Student: The target is the mycobacterial lipoprotein LpqH: MQRRYSTALLFLLLGTAGCSSGPPALRLPNGALPSGTAQVTVNGNDAGQIHDVECESIGKGLTRINIGRAGARTTVLVGSGGPKGVAFNDVQGFTGSYWQDLQGDARLAMVDQTFSLTGTAPGFNAEQPYNRTVNDFTVKVAC

The starting binder is a nanobody: QVQLQESGGGLVQPGGSLRLSCAASGTISIDDFIGWYRQAPGKERELVASIIGEVGTFYAESVEGRFTISRDNVKNTLYLQMNSLKPEDTAMYYCRDMQDTSWGQGTQVTVSS

The two are predicted to dock like this:
């Protein structure tokens, strides 16, 4: 009789195997993001927190940062001289780009390990693809 | 570092077609942002068409519906198909990857009767 109650206690202990609700909250400086996350805002419209982040050193002091999935992707190219390019592919319906010394504008600031880019990108929105616009953007990303 | 080489320019009559090629020295990543630009004599360079990833195409208003940008990942080549050409399309045409810091030689397109 007592062996059966011991088996029932093991089931209760397994029932308290707390599902990890995720990592504990990080204590980060203001403006810093957890590693592997990004926030993208286009024309004041927040795309939400993004967990698909890939960072790659591509030589000559350049880092390529891919944010999001193929269908709604932001690509950032940064180097020691600052932001070289930012491209938006259907991000909140916006497709457009900043290209250093060609179109748009961008500034880079670092907060801890977080790249914070702000600027403008010429492009278009999917709802009105023939209407050219210049959209403000903010891209924050931590590798 | 991928190097890009433009070709396929030439002389064509109004209403004609040309296909420009941008051959890459290595594999073009789906994450690369490559664009076609043009510069007419005495004018600023302008973005004509660009492609980002698989679906992100952009066209200048002046070429919308006449030009088509595409890529061939097997040949590592970007194309600009130019149809219904007009004299105002006469320019030196350049392709440029976002990673590049300089402009290539370009390929001349001349549209005249």
């Amino acid at each position: 009789m007592q062996r059966r109650y011991s088996t029932a206690l093991l089931f209760l202990l397994l029932g308290t195997a707390g599902c990890s609700s995720g990592p504990p909250a990080l204590r980060l400086p203001n403006g810093a993001l957890p590693s592997g996350t990004a926030q993208v805002t286009v024309n004041g419209n927040d795309a939400g927190q993004i967990h698909d982040v890939e960072c790659e050193s591509i030589g000559k002091g350049l880092t390529r940062i891919n944010i999001g999935r193929a269908g709604a992707r932001t690509t950032v190219l940064v180097g020691s001289g600052g932001p070289k390019g930012v491209a938006f592919n259907d991000v909140q319906g916006f497709t457009g780009s900043y290209w250093q010394d060609l179109q748009g504008d961008a500034r880079l600031a670092m907060v801890d390990q977080t790249f914070s880019l702000t600027g403008t990108a010429p492009g278009f929105n999917a709802e009105q693809p023939y209407n050219r616009t210049v959209n403000d953007f903010t891209v924050k990303v931590a590798c | 570092q991928v190097q890009l080489q433009e070709s396929g320019g030439g002389l064509v009559q109004p209403g004609g077609s040309l296909r420009l090629s941008c051959a890459a020295s290595g594999t073009i990543s789906i994450d690369d942002f490559i664009g076609w630009y043009r510069q007419a004599p005495g004018k600023e360079r302008e973005l004509v068409a660009s492609i980002i990833g698989e679906v992100g195409t952009f066209y200048a208003e002046s070429v919308e519906g006449r030009f088509t940008i595409s890529r061939d990942n097997v040949k590592n080549t970007l194309y600009l198909q130019m149809n219904s050409l007009k004299p105002e399309d006469t320019a030196m045409y350049y392709c440029r990857d976002m990673q590049d810091t300089s402009w290539g030689q370009g390929t001349q397109v001349t549209v005249s009767s």

Where do they meet?

Tutor: All structures and binding outcomes here are computed predictions, not measurements. Numbering runs sequentially along each chain, without an antibody scheme. The site is a set of strands and nearby loops, where the target's nonpolar Leu77, Ala87 and Trp99 lie alongside its basic Arg64, Arg73, Lys84 and Arg132.

Student: The first candidate changes the binder's aspartate 32 to phenylalanine, tyrosine 59 to alanine and aspartate 97 to tyrosine. Asp32 forms a salt bridge with target Arg64, Tyr59 makes a backbone hydrogen bond to target Arg132, and Asp97 has no stable contact. What's the effect?

Tutor: Negative, by prediction. No reliable pose emerges. Losing the salt bridge may matter, but the three mutations cannot be separated.

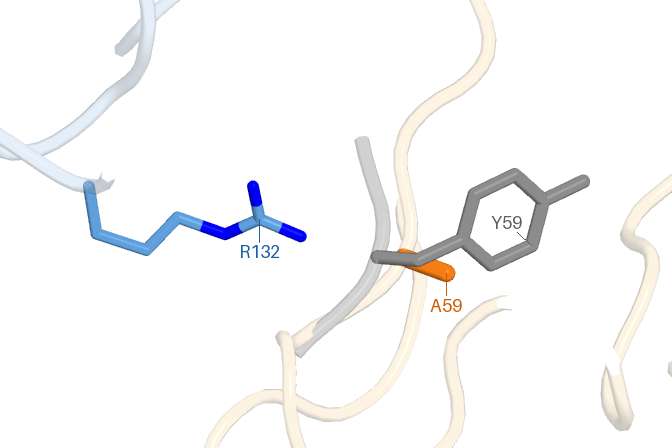
Tyrosine 59 to alanine near target Arg132, laid onto the earlier pose, with the old side chain gray, the new orange and the target blue. The close-ups each come from a single predicted structure, whose polar contacts are dashed; only those that persist from model to model count as bonds in the text.

Student: Take aspartate 31 to tyrosine, valine 55 to threonine and glutamine 99 to tryptophan. Asp31 bonds to target Asn66 and Arg73, Val55 grazes target Asn89, and Gln99 rests on target Ile58. Is binding stronger?

Tutor: No, predicted binding weakens, and the binder's placement is uncertain. Two bulky rings replacing polar side chains may be hard to accommodate.

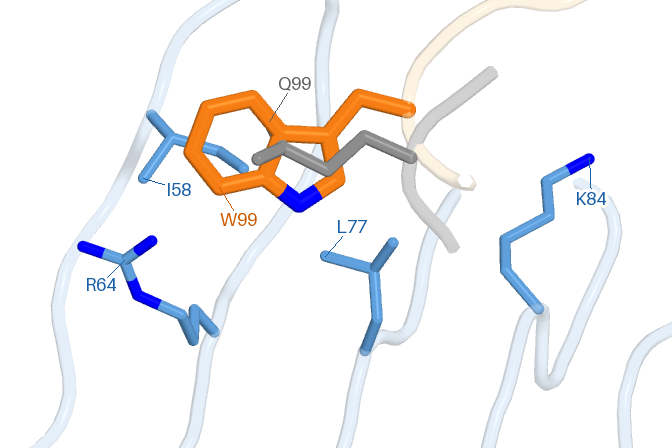
Glutamine 99 to tryptophan, with target Ile58, Arg64, Leu77 and Lys84.

Student: Do threonine 57 to aspartate, methionine 98 to leucine and threonine 101 to glutamate hurt or help? Thr57 brushes target Thr95 and Phe124, Met98 lies against target Leu77, Gly85 and Trp99, and Thr101 has no lasting partner.

Tutor: They help greatly in the prediction, making this the incumbent, our best so far. Glu101 gains a salt bridge to target Lys84, Leu98 keeps target Trp99, and binder Phe33 picks up target Leu77. Asp57 still only brushes its neighbors. The charge pair and repacking are plausible causes, though neither is isolated.

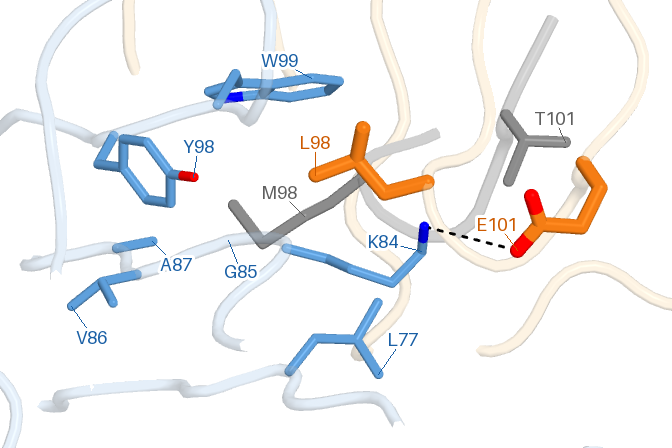
Methionine 98 to leucine and threonine 101 to glutamate, with target Leu77, Lys84 and Trp99.

Student: Consider isoleucine 34 to leucine, glycine 56 to isoleucine and glutamine 99 to glutamate. Ile34 grazes target Trp99, Gly56 has no stable contact, and Gln99 touches target Ile58 and hydrogen-bonds to target Arg64. Is this a downgrade?

Tutor: Yes, a large predicted downgrade. Without a dependable pose, contacts cannot identify the cause.

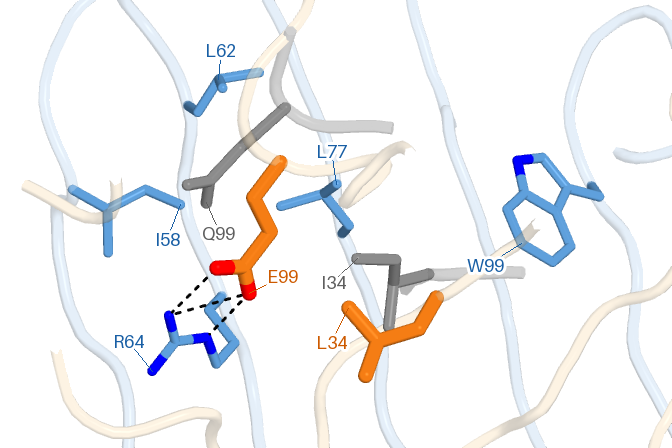
Glutamine 99 to glutamate and isoleucine 34 to leucine, with target Ile58, Arg64 and Trp99.

Student: What's the effect of glycine 56 to isoleucine alone, at that partnerless CDR2 position?

Tutor: Strongly negative for modelled binding, again with no settled pose. This mutation suffices to do harm, perhaps because a bulky nonpolar group disturbs the loop.

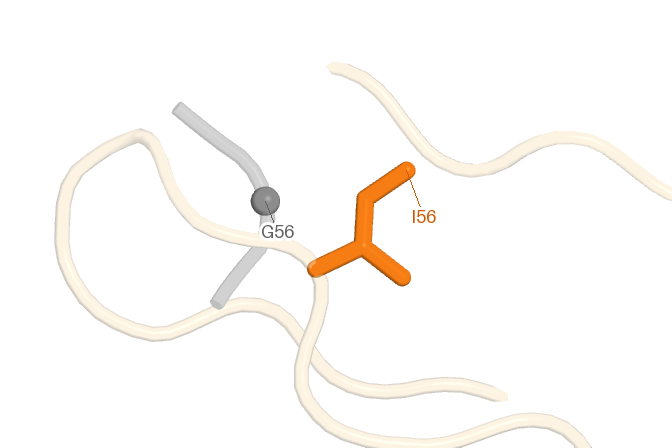
Glycine 56 to isoleucine, with no target residue close enough to draw.

Student: In CDR1, Phe33 covers the target's Thr75, Leu77, Gly85, Val86, Ala87 and Trp99. Does phenylalanine 33 to alanine strengthen binding?

Tutor: No, computed binding weakens sharply, and no clear pose remains. A methyl group probably cannot fill the space the ring occupies across those strands.

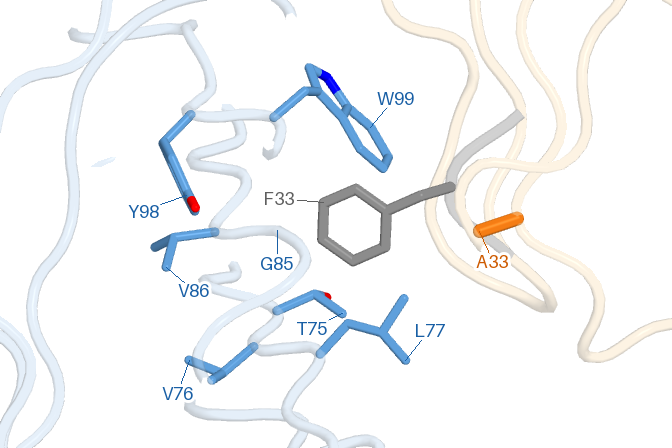
Phenylalanine 33 to alanine, with target Thr75, Leu77, Val86 and Trp99.

Student: Say whether aspartate 32 to serine, phenylalanine 58 to tyrosine and leucine 98 to histidine hurt or help. Asp32 pairs with target Arg64, Phe58 meets target Gln103, and Leu98 leans on target Trp99.

Tutor: They are predicted to hurt badly, leaving the pose unresolved. Removing a charge and making two nonpolar contacts more polar could each contribute.

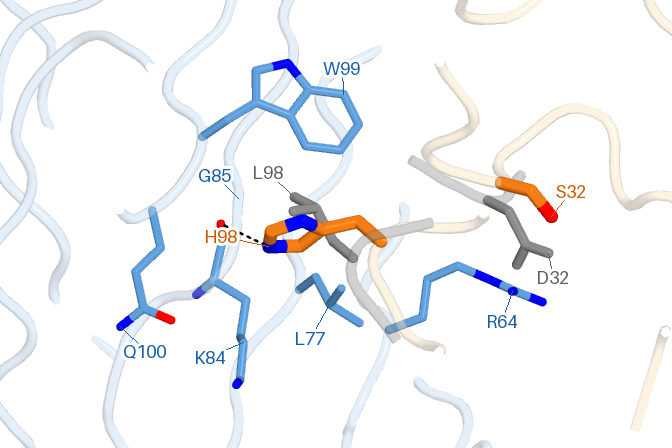
Leucine 98 to histidine and aspartate 32 to serine, with target Arg64, Leu77 and Trp99.

Student: The incumbent's Val55 has no consistent target contact. Should valine 55 to glycine count as a downgrade?

Tutor: No, a predicted upgrade, and it becomes the incumbent. Gly55 only skims target Asn89, so contacts explain little. Glycine may let CDR2 turn more comfortably.

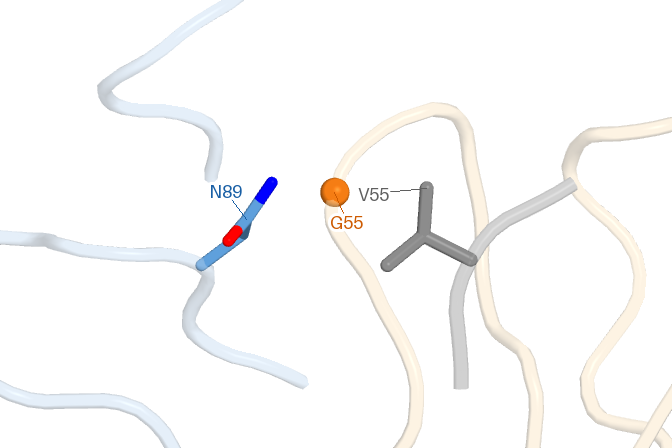
Valine 55 to glycine near target Asn89, with the old binder laid onto the new pose.

Student: On this incumbent, isoleucine 34 to leucine, glycine 56 to isoleucine and glutamine 99 to glutamate return. Ile34 grazes target Trp99, Gly56 grazes target Asn89, and Gln99 still meets target Ile58 and Arg64. What's the effect?

Tutor: Strongly negative, as modelled. Leu34 keeps the light contact, Ile56 reaches target Thr95, and Glu99 touches target Ile58 and Leu77 while forming a salt bridge with target Arg64. However, binder Glu101 loses target Lys84, and binder Phe33 loses target Val76. Local gains apparently come at a cost elsewhere.

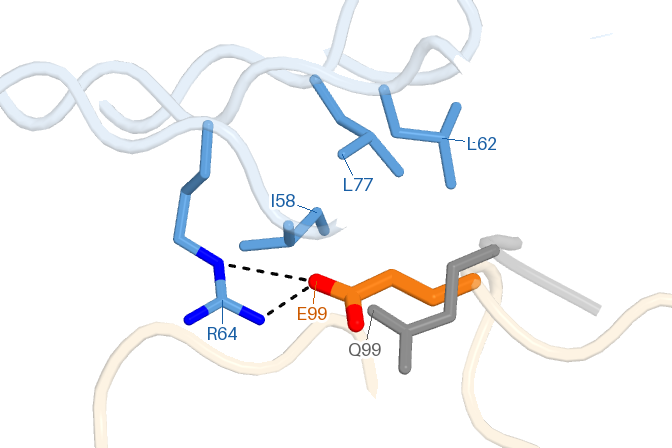
Glutamine 99 to glutamate, with target Ile58, Leu62, Arg64 and Leu77.

Student: Binder Phe58 now sits against target Gly123. Does phenylalanine 58 to alanine bring stronger binding?

Tutor: No, expected binding is far weaker, with no trustworthy pose. The ring probably supports this side of the interface more than its modest contact suggests.

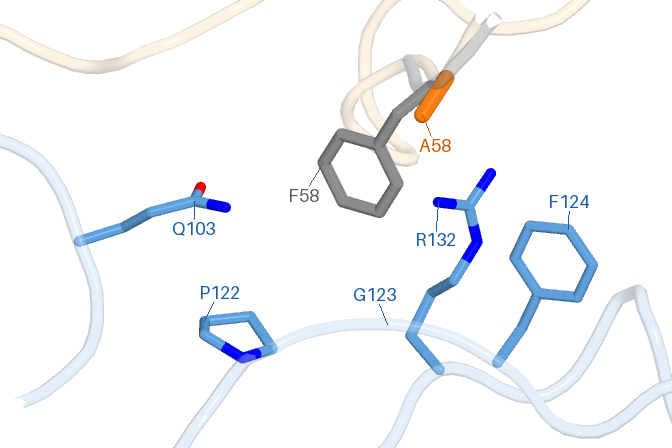
Phenylalanine 58 to alanine, laid onto the earlier pose, with target Gln103, Gly123 and Phe124.

Student: Now come aspartate 31 to glutamate, phenylalanine 33 to leucine and glycine 55 to serine. Asp31 hydrogen-bonds to target Asn66, Phe33 fills the patch around target Leu77, and Gly55 skims target Asn89. Do they hurt or help?

Tutor: They hurt predicted binding severely, and the pose is uncertain. Losing the ring would fit the alanine result at 33, but the other mutations may share the blame.

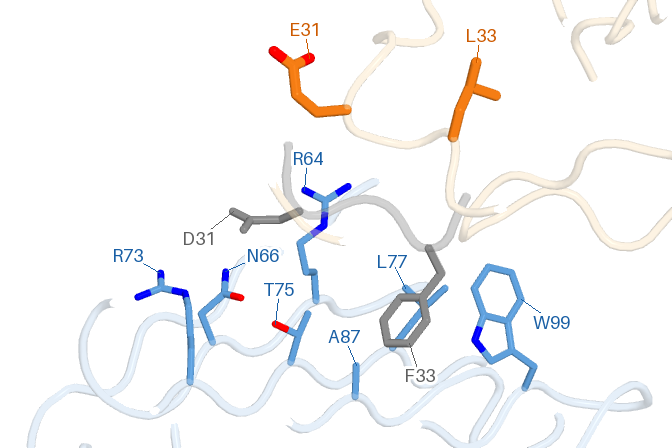
Phenylalanine 33 to leucine and aspartate 31 to glutamate, laid onto the earlier pose, with target Asn66, Arg73, Leu77 and Trp99.

Student: In CDR3, Gln99 touches target Ile58 and hydrogen-bonds to target Arg64. Is glutamine 99 to arginine a downgrade?

Tutor: No, a computed upgrade, and the new incumbent. Arg99 lies along target Ile58 and Leu62. It also sits near the positive target Arg64, binder Arg96 approaches target Lys84, and binder Phe33 loses target Val76. Packing by arginine's long carbon chain may outweigh the like charges and the lost contact.

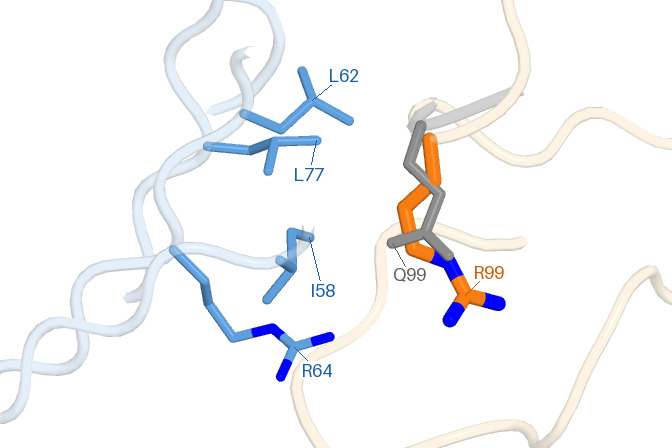
Glutamine 99 to arginine, with target Ile58, Leu62 and Arg64.

Student: Binder Phe58 here contacts target Gly123 and Phe124. What's the effect of phenylalanine 58 to leucine?

Tutor: Neutral in the prediction, so the incumbent stays. Leu58 meets target Gly96 and Phe124, while binder Ile52 trades target Ala87 and Trp99 for Asn89. Given alanine's result, nonpolar bulk seems to matter more here than aromaticity.

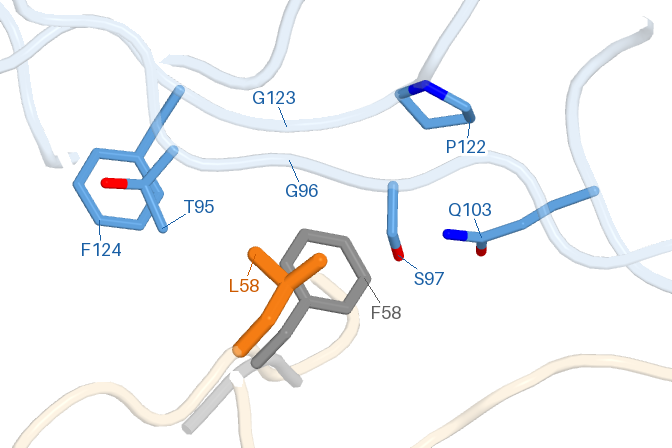
Phenylalanine 58 to leucine, with target Gly96, Gly123 and Phe124.

Student: Binder Gly56 just reaches target Asn89. Does glycine 56 to threonine strengthen binding?

Tutor: No, predicted binding roughly matches the incumbent's, and glycine stays. Thr56 lightly touches target Asn89 and Thr95. Glycine is evidently dispensable in this background, and threonine may suit better than isoleucine because it is smaller and polar.

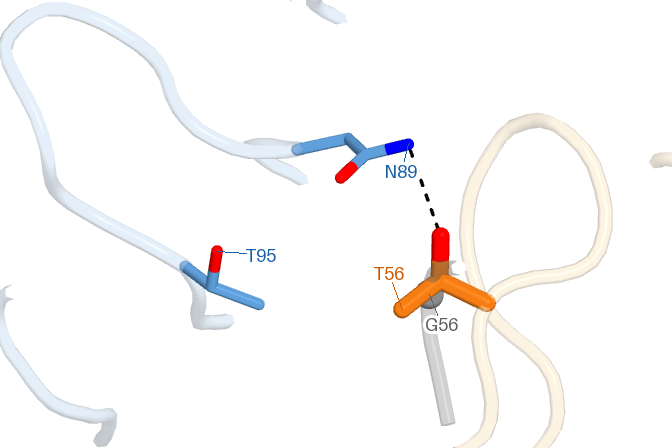
Glycine 56 to threonine, with target Asn89 and Thr95.

Student: Binder Gly53 has no regular partner. Does glycine 53 to aspartate hurt or help?

Tutor: Neither, as modelled, so it is not kept. Asp53 touches target Arg73 and hydrogen-bonds to target Asn89, and nearby packing shifts. But binder Asp31 loses its salt bridge to that arginine, and binder Glu54 its backbone bond to that asparagine. The exchanges seem to cancel.

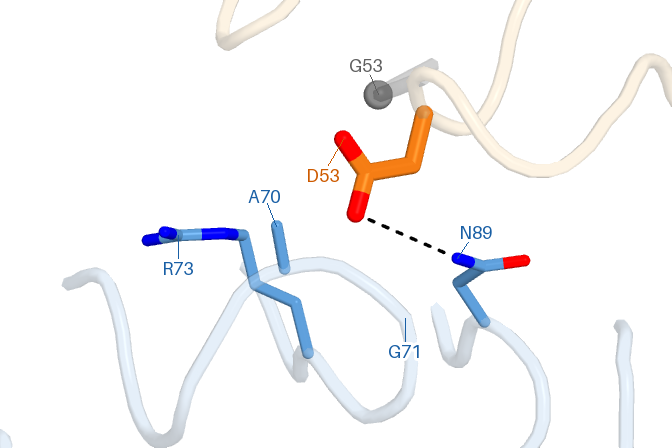
Glycine 53 to aspartate, with target Arg73 and Asn89.

Student: In CDR2, Ser50 rests against target Trp99. Should serine 50 to tyrosine be considered a downgrade?

Tutor: No, a predicted upgrade, and it is kept. Tyr50 presses against target Ser97 and Trp99 and hydrogen-bonds to that serine. Binder Phe33 regains target Val76 and binder Phe58 adds target Thr95, although binder Ile52 and Glu54 lose contacts. The ring probably fills spare room while its hydroxyl finds a partner.

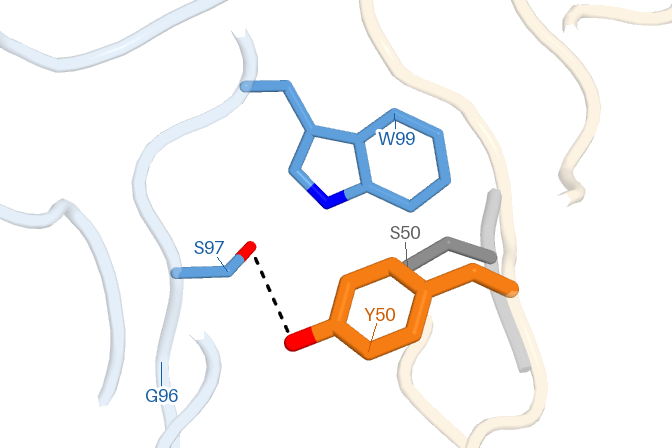
Serine 50 to tyrosine, with target Gly96, Ser97 and Trp99.

Student: Which candidate is best overall?

Tutor: That one, carrying Tyr50, Gly55, Asp57, Leu98, Arg99 and Glu101. It is predicted to bind far better than the start, with a confidently modelled interface: QVQLQESGGGLVQPGGSLRLSCAASGTISIDDFIGWYRQAPGKERELVAYIIGEGGDFYAESVEGRFTISRDNVKNTLYLQMNSLKPEDTAMYYCRDLRDESWGQGTQVTVSS

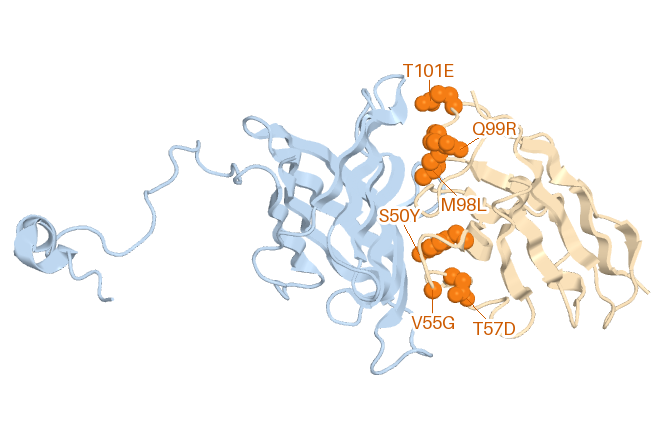
The final complex, with the target pale blue, the binder pale orange and side chains that differ from the start as orange spheres.

Student: So what does this target want?

Tutor: The predictions favor a nonpolar center: phenylalanine at binder position 33 over the strands, tyrosine at 50 reaching target Ser97 and Trp99, and phenylalanine or leucine at 58. Binder Leu98 also covers that tryptophan, while framework Tyr37, Arg45 and Trp103 surround target Leu102.

Around this center, the favored design pairs binder Asp31, Asp32, Glu64 and Glu101 with target Arg73, Arg64, Arg132 and Lys84, respectively, though no single mutation tests those pairs. The predictions also prefer glycine at binder position 55 and arginine's long reach at 99. They argue against shrinking 33 or 58 to alanine, placing isoleucine at 56, and counting on new contacts that displace existing ones.